Client: The target is a bacterial anti-anti-sigma factor: MAIPMFSIEKAGDIAIIIPSPTAEKMAEELMLTATDLVLDPLDKMKPSGLIFDLSEVDYVGSLFLGFLLRCHKRVKKHGCEVVIAGASPNARELLHLTGLDTLWPIYNDRKEAIAALNSD

The starting minibinder is: MTEMQKQDARILEIMLKRVKEVPELSLEEKEKIVRDVAKAMLEDQPPVNGKTPFESFMEEAKKFLQ

Computed backbone of the complex, before any changes:
Amino acid sequence: MAIPMFSIEKAGDIAIIIPSPTAEKMAEELMLTATDLVLDPLDKMKPSGLIFDLSEVDYVGSLFLGFLLRCHKRVKKHGCEVVIAGASPNARELLHLTGLDTLWPIYNDRKEAIAALNSD
Amino acid sequence: MTEMQKQDARILEIMLKRVKEVPELSLEEKEKIVRDVAKAMLEDQPPVNGKTPFESFMEEAKKFLQ
Repeated sequence: MAIPMFSIEKAGDIAIIIPSPTAEKMAEELMLTATDLVLDPLDKMKPSGLIFDLSEVDYVGSLFLGFLLRCHKRVKKHGCEVVIAGASPNARELLHLTGLDTLWPIYNDRKEAIAALNSD
Repeated sequence: MTEMQKQDARILEIMLKRVKEVPELSLEEKEKIVRDVAKAMLEDQPPVNGKTPFESFMEEAKKFLQ
């Protein structure tokens, strides 16, 4: 049985994607299977907000960023706000050097991210 | 051109400019980051004049990064 690469939780109309360390280690496989595992479920949920909770991932590579971007593009079709929570120093560095920190507000944890999404 | 397409172009332009200026990254590392991000943003788009938007972007990006 394969170890889950992520889990999806809901807080009202907010979807929360929590990648595991397995997702980063196997980012090529995640990209190959993302449509069935993540993108189509997100289309069905049509969340008003999406949180990438990166608290379980220490290292983030550029292929994993590609996965996050595919999720972003899918939910933006429905006007969803996308934010990041719990990014490690390494993840913040990669987001900064790519400029994706201008696209995705970064919060310290999911509670702050949820509060921010609900205030708008 | 949709607002989504405008946003995608803006993301790619920002990413490319920022990645170029990172002194700690080798050319190979810069190209990998740019390729992975661009592939995600431009994947599955059909060719225009014989090249996909991804192929066209990467041709210009590789020149810019050198």

Consultant: None of these binders has been made or tested, so all structures and binding effects here are computed predictions.

Client: The first trial pairs Ile33Val with Glu43Met in the binder's second helix. Ile33 rests against target Ser62, and Glu43 forms a salt bridge with target Arg70. What happens?

Consultant: Predicted binding is weaker, so the starting design remains our reference, the best so far. Val33 still meets Ser62, and Met43 lies against Arg70, whose salt bridge passes to binder Asp44. The smaller side chain or the lost charge could be responsible, but the pair doesn't separate them.

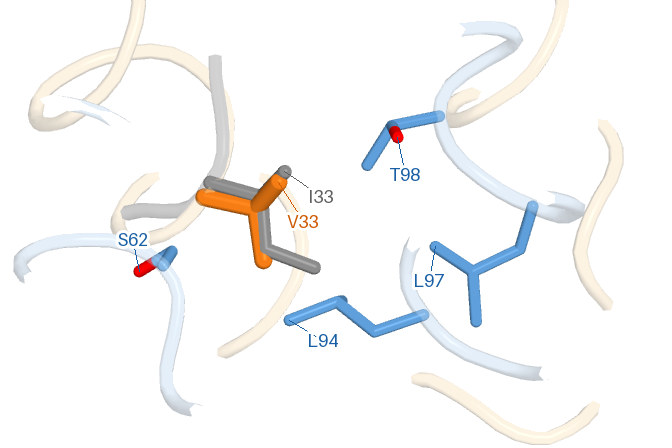
Ile33Val is shown with the old side chain in gray, the new one in orange, and target Ser62, Leu94, Leu97 and Thr98 in blue. Only one of the repeated predictions is pictured each time, with dashes for its possible hydrogen bonds; the text counts only contacts that most of the models share.

Client: Binder Asp36, on the same helix, hydrogen-bonds to target Ser62 and the backbone of Leu63, touching both residues. What about Asp36Lys?

Consultant: Predicted affinity decreases sharply, and Asp36 stays. The complex can't be modelled reliably enough to describe new contacts. A short carboxylate can accept hydrogen bonds from a hydroxyl and a backbone amide, and lysine's long, positive side chain probably can't fill that role.

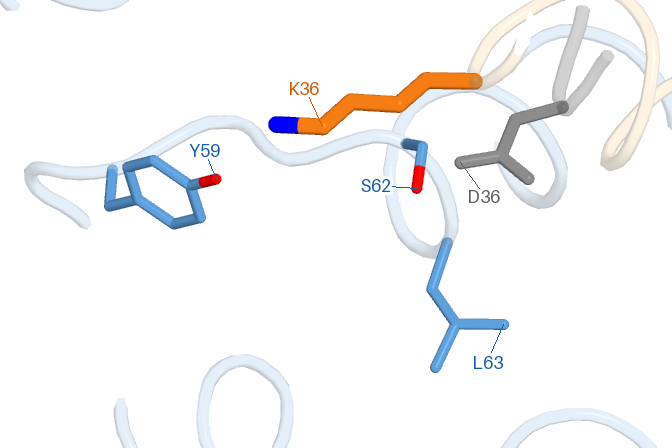
Asp36Lys is shown beside target Tyr59, Ser62 and Leu63.

Client: Suppose Glu43Tyr alone replaces the glutamate that pairs with target Arg70?

Consultant: Predicted binding is about the same, and the reference stands. Tyr43 lies against Arg70 without a salt bridge, while binder Arg18 loses its bridge to target Asp101 and binder Val37 reaches target Leu65. The charge at position 43 seems dispensable, perhaps because an aromatic ring also suits arginine.

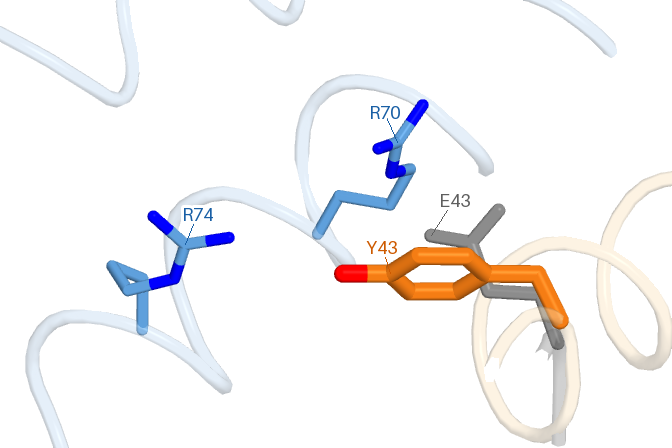
Glu43Tyr appears with target Arg70 and Arg74.

Client: In the binder's first helix, Met4 leans on target Lys76 and Lys77. How does Met4Asp fare?

Consultant: It gives a better predicted binder and becomes the reference. Asp4 has no persistent target contact, although a negative charge plausibly suits those lysines even at a distance. Elsewhere, binder Lys39 gains a salt bridge with target Glu28, and binder Ala40 meets target Arg70. Binder Asp36 also comes close to that glutamate, a potentially repulsive pairing.

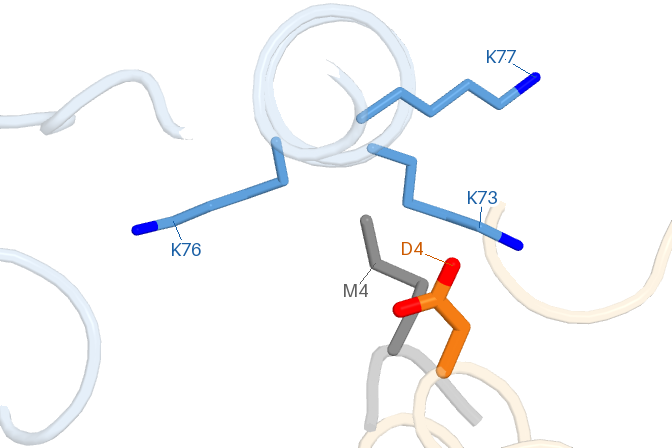
Met4Asp is drawn with target Lys73, Lys76 and Lys77.

Client: With Asp4 carried forward, what does Ala40Leu do? This alanine in the second helix sits against target Gly66 and Arg70.

Consultant: It is expected to reduce affinity and isn't kept. Leu40 touches target Met31, Leu32, Gly66 and Phe67, but hydrogen bonds disappear between binder Asp36 and the target's Leu63 backbone, and between the binder's Met41 backbone and target Lys73. Glycine lets a helix approach closely, so extra bulk opposite it may disturb the neighboring fit.

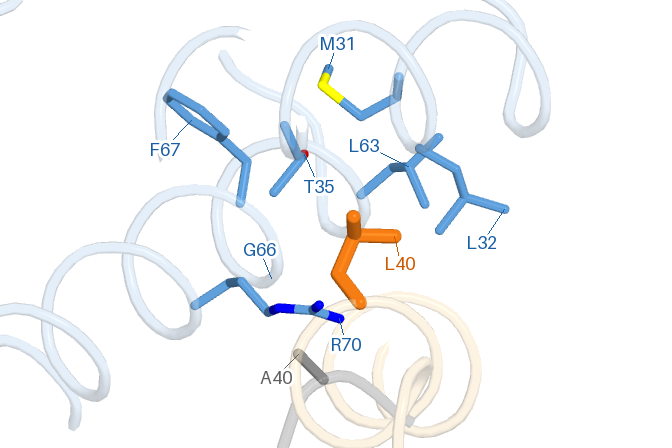
Ala40Leu is shown among target residues including Met31, Leu32, Gly66 and Phe67.

Client: Binder Met15, in the first helix, contacts target Thr98. What follows from Met15Lys?

Consultant: The variant is a much poorer predicted binder, so methionine stays. No dependable bound arrangement emerges. My inference is that a charge is costly at this largely nonpolar spot, even on a similarly long, flexible side chain.

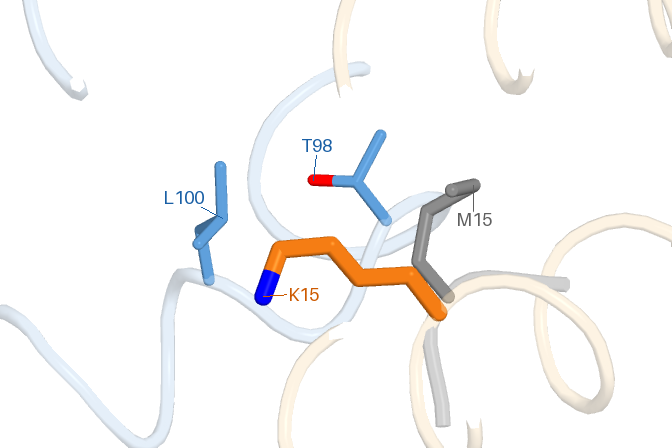
Met15Lys appears beside target Thr98 and Leu100.

Client: One turn along, binder Val19 only grazes target Leu97 and Thr98. And Val19Phe?

Consultant: Predicted affinity is essentially unchanged, and the reference keeps valine. Phe19 settles against Thr98 and binder Val22 reaches target Leu97, but binder Asp36 loses its bond to the target backbone and binder Lys39 its salt bridge. The gains and losses may cancel.

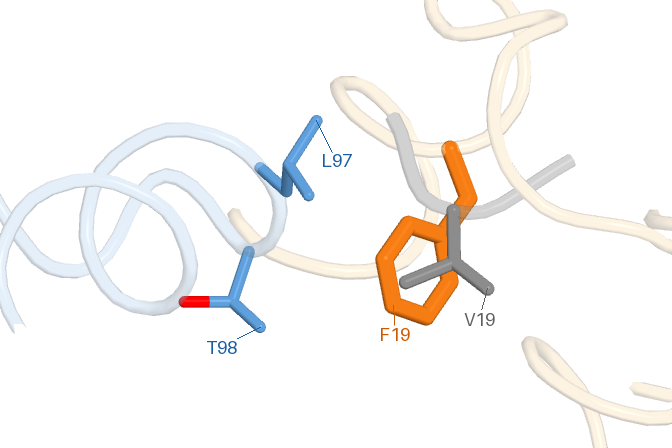
Val19Phe is shown with target Leu97 and Thr98.

Client: Next door, binder Arg18 hydrogen-bonds to the backbone of target His96, touches Leu97 and Gly99, and forms a salt bridge with Asp101. What does Arg18Glu do?

Consultant: Predicted binding is far weaker, and the substitution is dropped. Glu18 touches target Thr98 and Gly99 but makes neither polar interaction. That likely explains the loss, since glutamate can't donate a hydrogen bond to a backbone carbonyl and would repel Asp101.

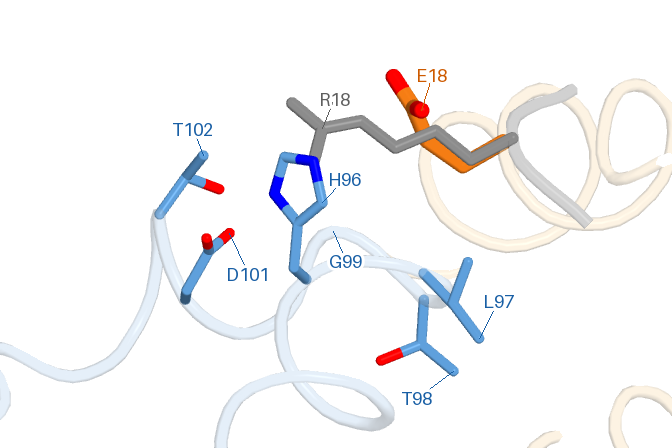
Arg18Glu is drawn with target residues including His96, Thr98, Gly99 and Asp101.

Client: Back at binder Ala40, which faces target Gly66 and Arg70, how does Ala40Lys compare?

Consultant: Predicted affinity decreases greatly, so alanine remains. Lys40 touches Gly66 and its backbone hydrogen-bonds to Arg70, but binder Asp36 again loses its bond to the target's Leu63 backbone. As with leucine, crowding is plausible, and a positive charge near Arg70 may add to the cost.

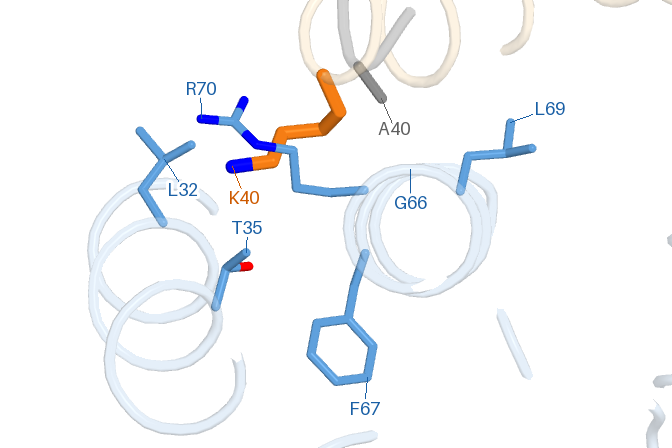
Ala40Lys appears among target residues including Gly66, Phe67, Leu69 and Arg70.

Client: Arg35, in the binder's second helix, has a salt bridge with target Glu28. What about Arg35Tyr?

Consultant: There is little change in predicted binding, and the reference holds. Tyr35 finds no lasting partner on the target, and binder Lys39 also loses its bridge to that glutamate. These charge pairs appear to contribute little, perhaps because water competes for them.

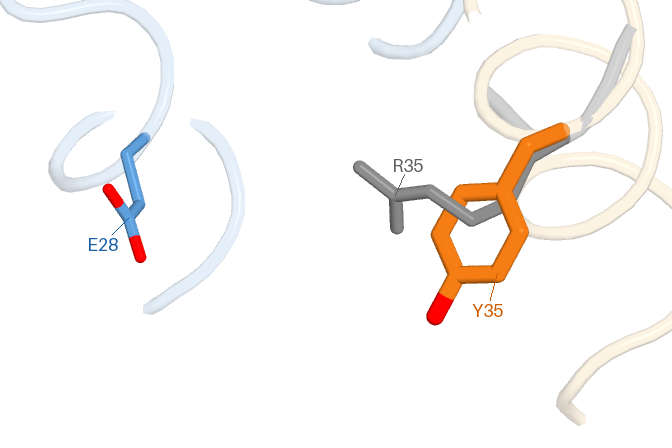
Arg35Tyr is shown beside target Glu28.

Client: Now Val19Ile comes with Phe64Tyr. Binder Val19 brushes target Leu97 and Thr98, while Phe64, in the binder's third helix, has no regular target contact. How does the pair do?

Consultant: Predicted affinity increases, and both substitutions join Asp4 in the reference. Ile19 rests against Leu97, while Tyr64 stays out of steady contact. Binder Arg18 gains packing and further hydrogen bonding with target His96. A snugger fit there could explain the gain, as could an effect of Tyr64 within the binder, so neither substitution can take the credit alone.

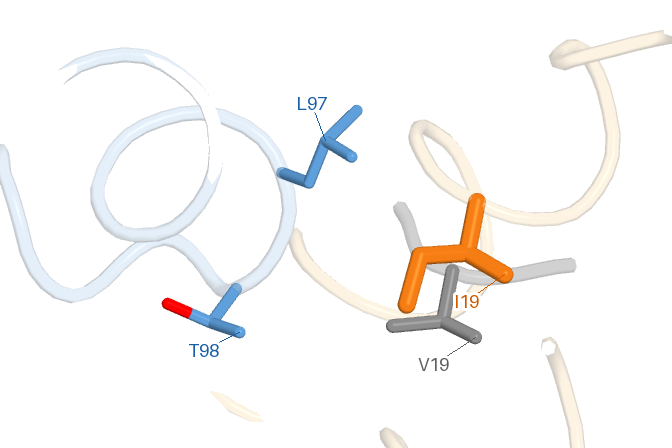
Val19Ile is drawn with target Leu97 and Thr98.

Client: In this reference, Asp8 in the binder's first helix has no consistent target contact. What happens with Asp8Phe?

Consultant: Predicted binding is stronger, and Phe8 is carried forward. Its ring lies against target His72 and Lys73. That lysine also gains a hydrogen bond with the binder's Ala40 backbone and a salt bridge with binder Asp44. The ring probably covers the histidine and the lysine's hydrocarbon stem while leaving the charged tip available to polar partners.

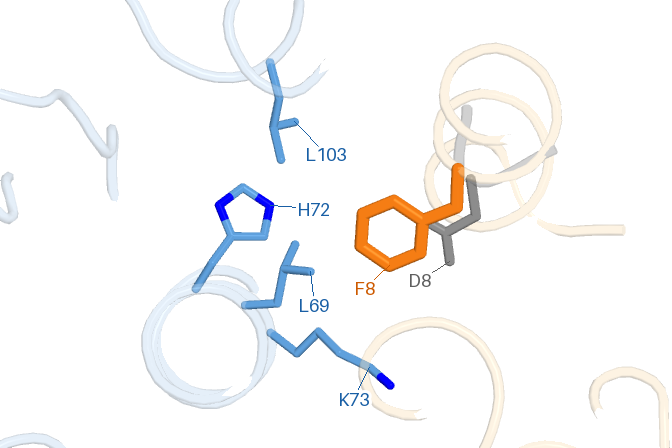
Asp8Phe appears with target Leu69, His72, Lys73 and Leu103.

Client: Binder Gln5, also in the first helix, has no stable partner on the target. Does Gln5Glu matter?

Consultant: Predicted affinity stays about level, so it isn't adopted. Glu5 doesn't engage the target either, which suggests that extra negative charge near this end of the binder isn't automatically useful.

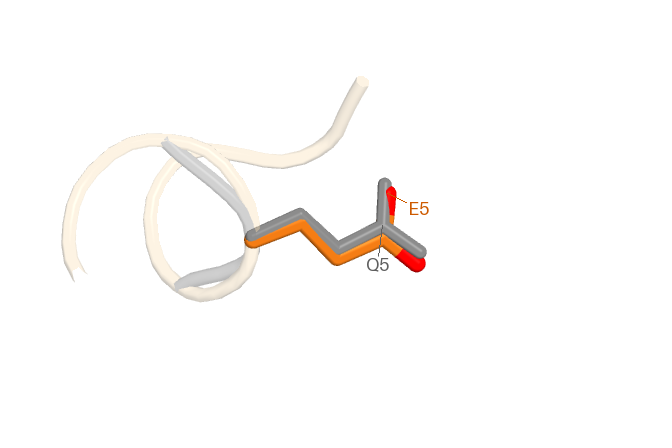
Gln5Glu is shown with no target residue close enough to draw.

Client: What about Pro46Glu, at a binder loop position with no sustained target contact?

Consultant: It is an equally good predicted binder, more or less, and the reference keeps proline. Glu46 gains no steady contact, so the target is probably indifferent to this exchange.

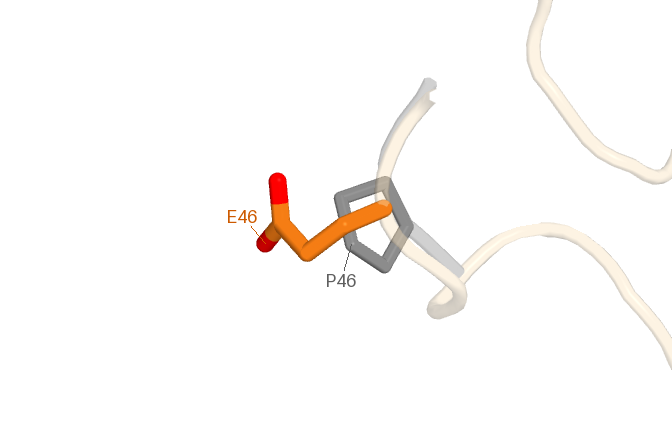
Pro46Glu appears without any target residue near enough to include.

Client: Ile33Glu and Met41Trp come together in the binder's second helix. Ile33 touches target Ser62 and Leu94. Met41 touches target Leu69, and its backbone hydrogen-bonds to Lys73. What is the result?

Consultant: The pair is expected to reduce affinity severely and is set aside. Glu33 only skims Ser62 and Leu94. Trp41 keeps the backbone bond but lies against Lys73 instead of Leu69, and binder Phe8 loses its contact with that lysine. A charge beside leucine, an oversized ring, or both could be at fault.

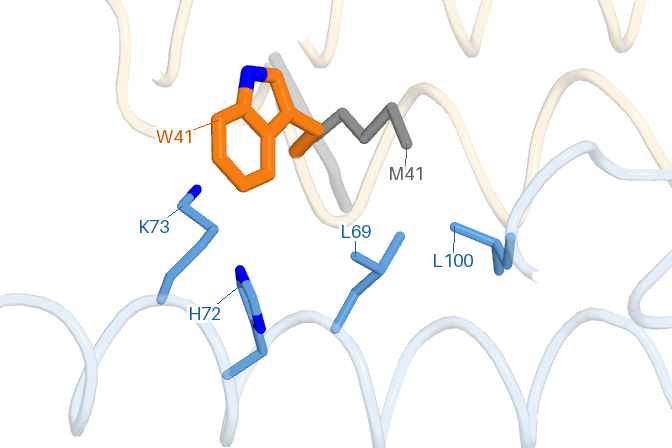
Met41Trp is shown with target Leu69, His72, Lys73 and Leu100.

Client: Binder Gln7, in the first helix, lies against target Leu103. How does Gln7Glu fare?

Consultant: Predicted binding hardly moves, and the reference is unchanged. Glu7 keeps the Leu103 contact, which presumably relies on the shape the two side chains share more than on charge.

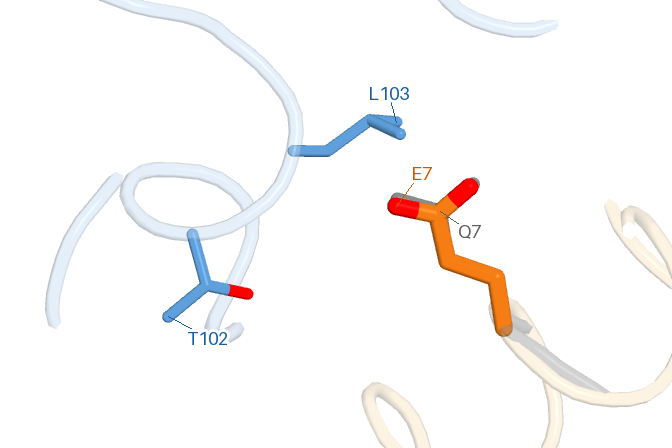
Gln7Glu is drawn beside target Thr102 and Leu103.

Client: What if Val22Ile accompanies Ala40Leu? Val22, in a binder loop, touches target Leu97. Ala40 now meets target Gly66, Leu69 and Arg70, with its backbone bonded to Lys73.

Consultant: That makes a far poorer predicted binder, and neither substitution is kept. Ile22 still touches Leu97, and Leu40 retains the backbone bond while meeting target Leu65, Gly66 and Leu69. However, binder Ile33 comes away from target Ser62 and Leu94, and binder Asp36 from target Leu63. This fits the earlier signs of crowding at position 40, though Ile22 may contribute.

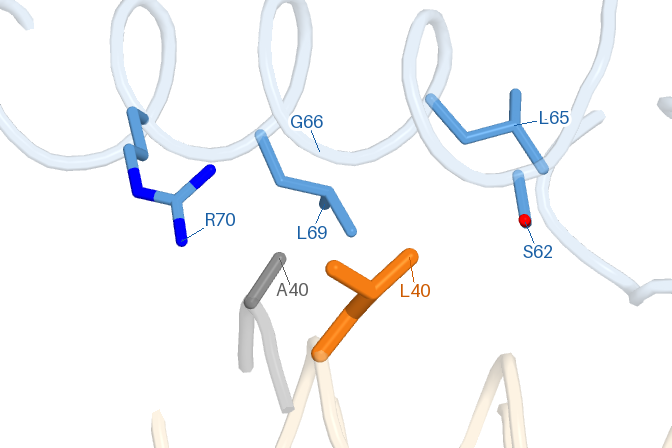
Ala40Leu appears with target Ser62, Leu65, Gly66, Leu69 and Arg70.

Client: Ile11, in the binder's first helix, contacts target Gly99 and Leu103. And Ile11Leu?

Consultant: Expected affinity is similar, so isoleucine stays. Leu11 loses Gly99 but keeps Leu103, suggesting that either branched nonpolar side chain covers the important surface.

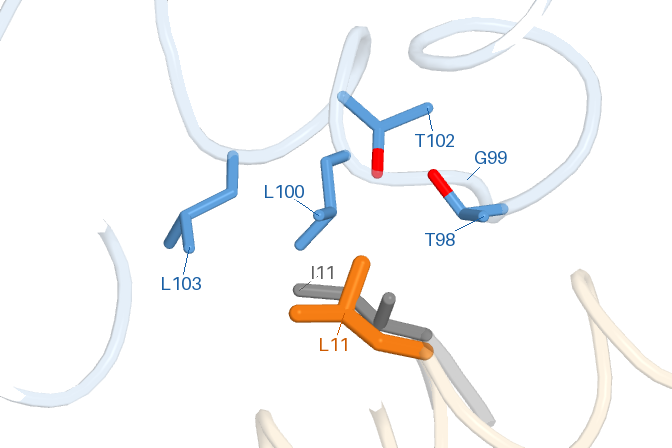
Ile11Leu is shown among target residues including Gly99, Leu100 and Leu103.

Client: How about Ile19Val with Glu28Ala? Binder Ile19 now only lightly touches target Leu97, and the binder's own Glu28, in its second helix, has no steady target contact.

Consultant: Predicted binding is much the same, and the reference stands. Val19 rests on Leu97, Ala28 makes no lasting contact, and binder Ile33 loses touch with target Leu94. This casts doubt on isoleucine as the source of the earlier gain with Tyr64, although the accompanying substitution leaves the question open.

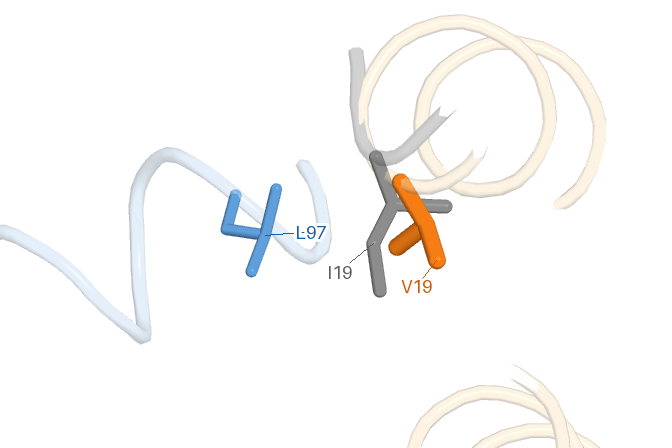
Ile19Val is drawn beside target Leu97.

Client: Which design is best overall?

Consultant: The one carrying Met4Asp, Asp8Phe, Val19Ile and Phe64Tyr. It is a far better predicted binder than the start, with a confidently modelled interface.

Its sequence is: MTEDQKQFARILEIMLKRIKEVPELSLEEKEKIVRDVAKAMLEDQPPVNGKTPFESFMEEAKKYLQ

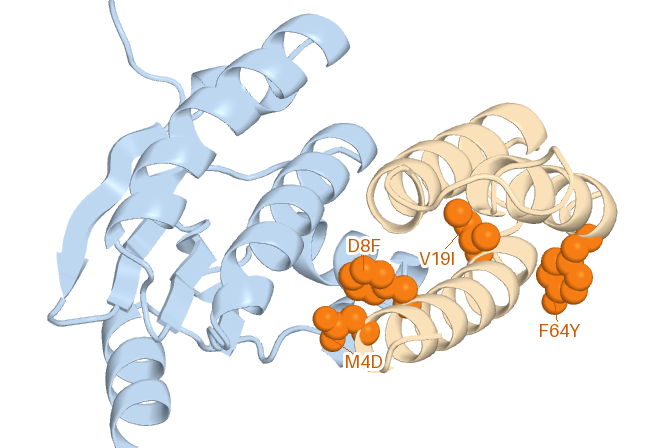
The whole final complex shows the target in pale blue and the binder in pale orange, with side chains that differ from the start as orange spheres.

Client: So what does this target want from a binder?

Consultant: The predictions favor two helices that combine nonpolar packing with well-placed polar anchors. Binder Arg18 serves target His96 and Asp101, and binder Asp36 serves target Ser62 and Leu63. For packing, they favor methionine at binder position 15 against target Thr98, phenylalanine at 8 against target His72 and Lys73, isoleucine or leucine at 11, and a small alanine at 40 opposite target Gly66. Near the target's lysines, aspartate is preferred to methionine at position 4. Binder Ile33 and Met41 are worth keeping, though the evidence comes only from paired substitutions.

The predictions argue against reversing either anchor's charge, putting lysine at 15, or enlarging residue 40, even when that brings new contacts. Binder positions 5, 7, 19, 35, 43 and 46 appear more forgiving, at least for the substitutions made there singly.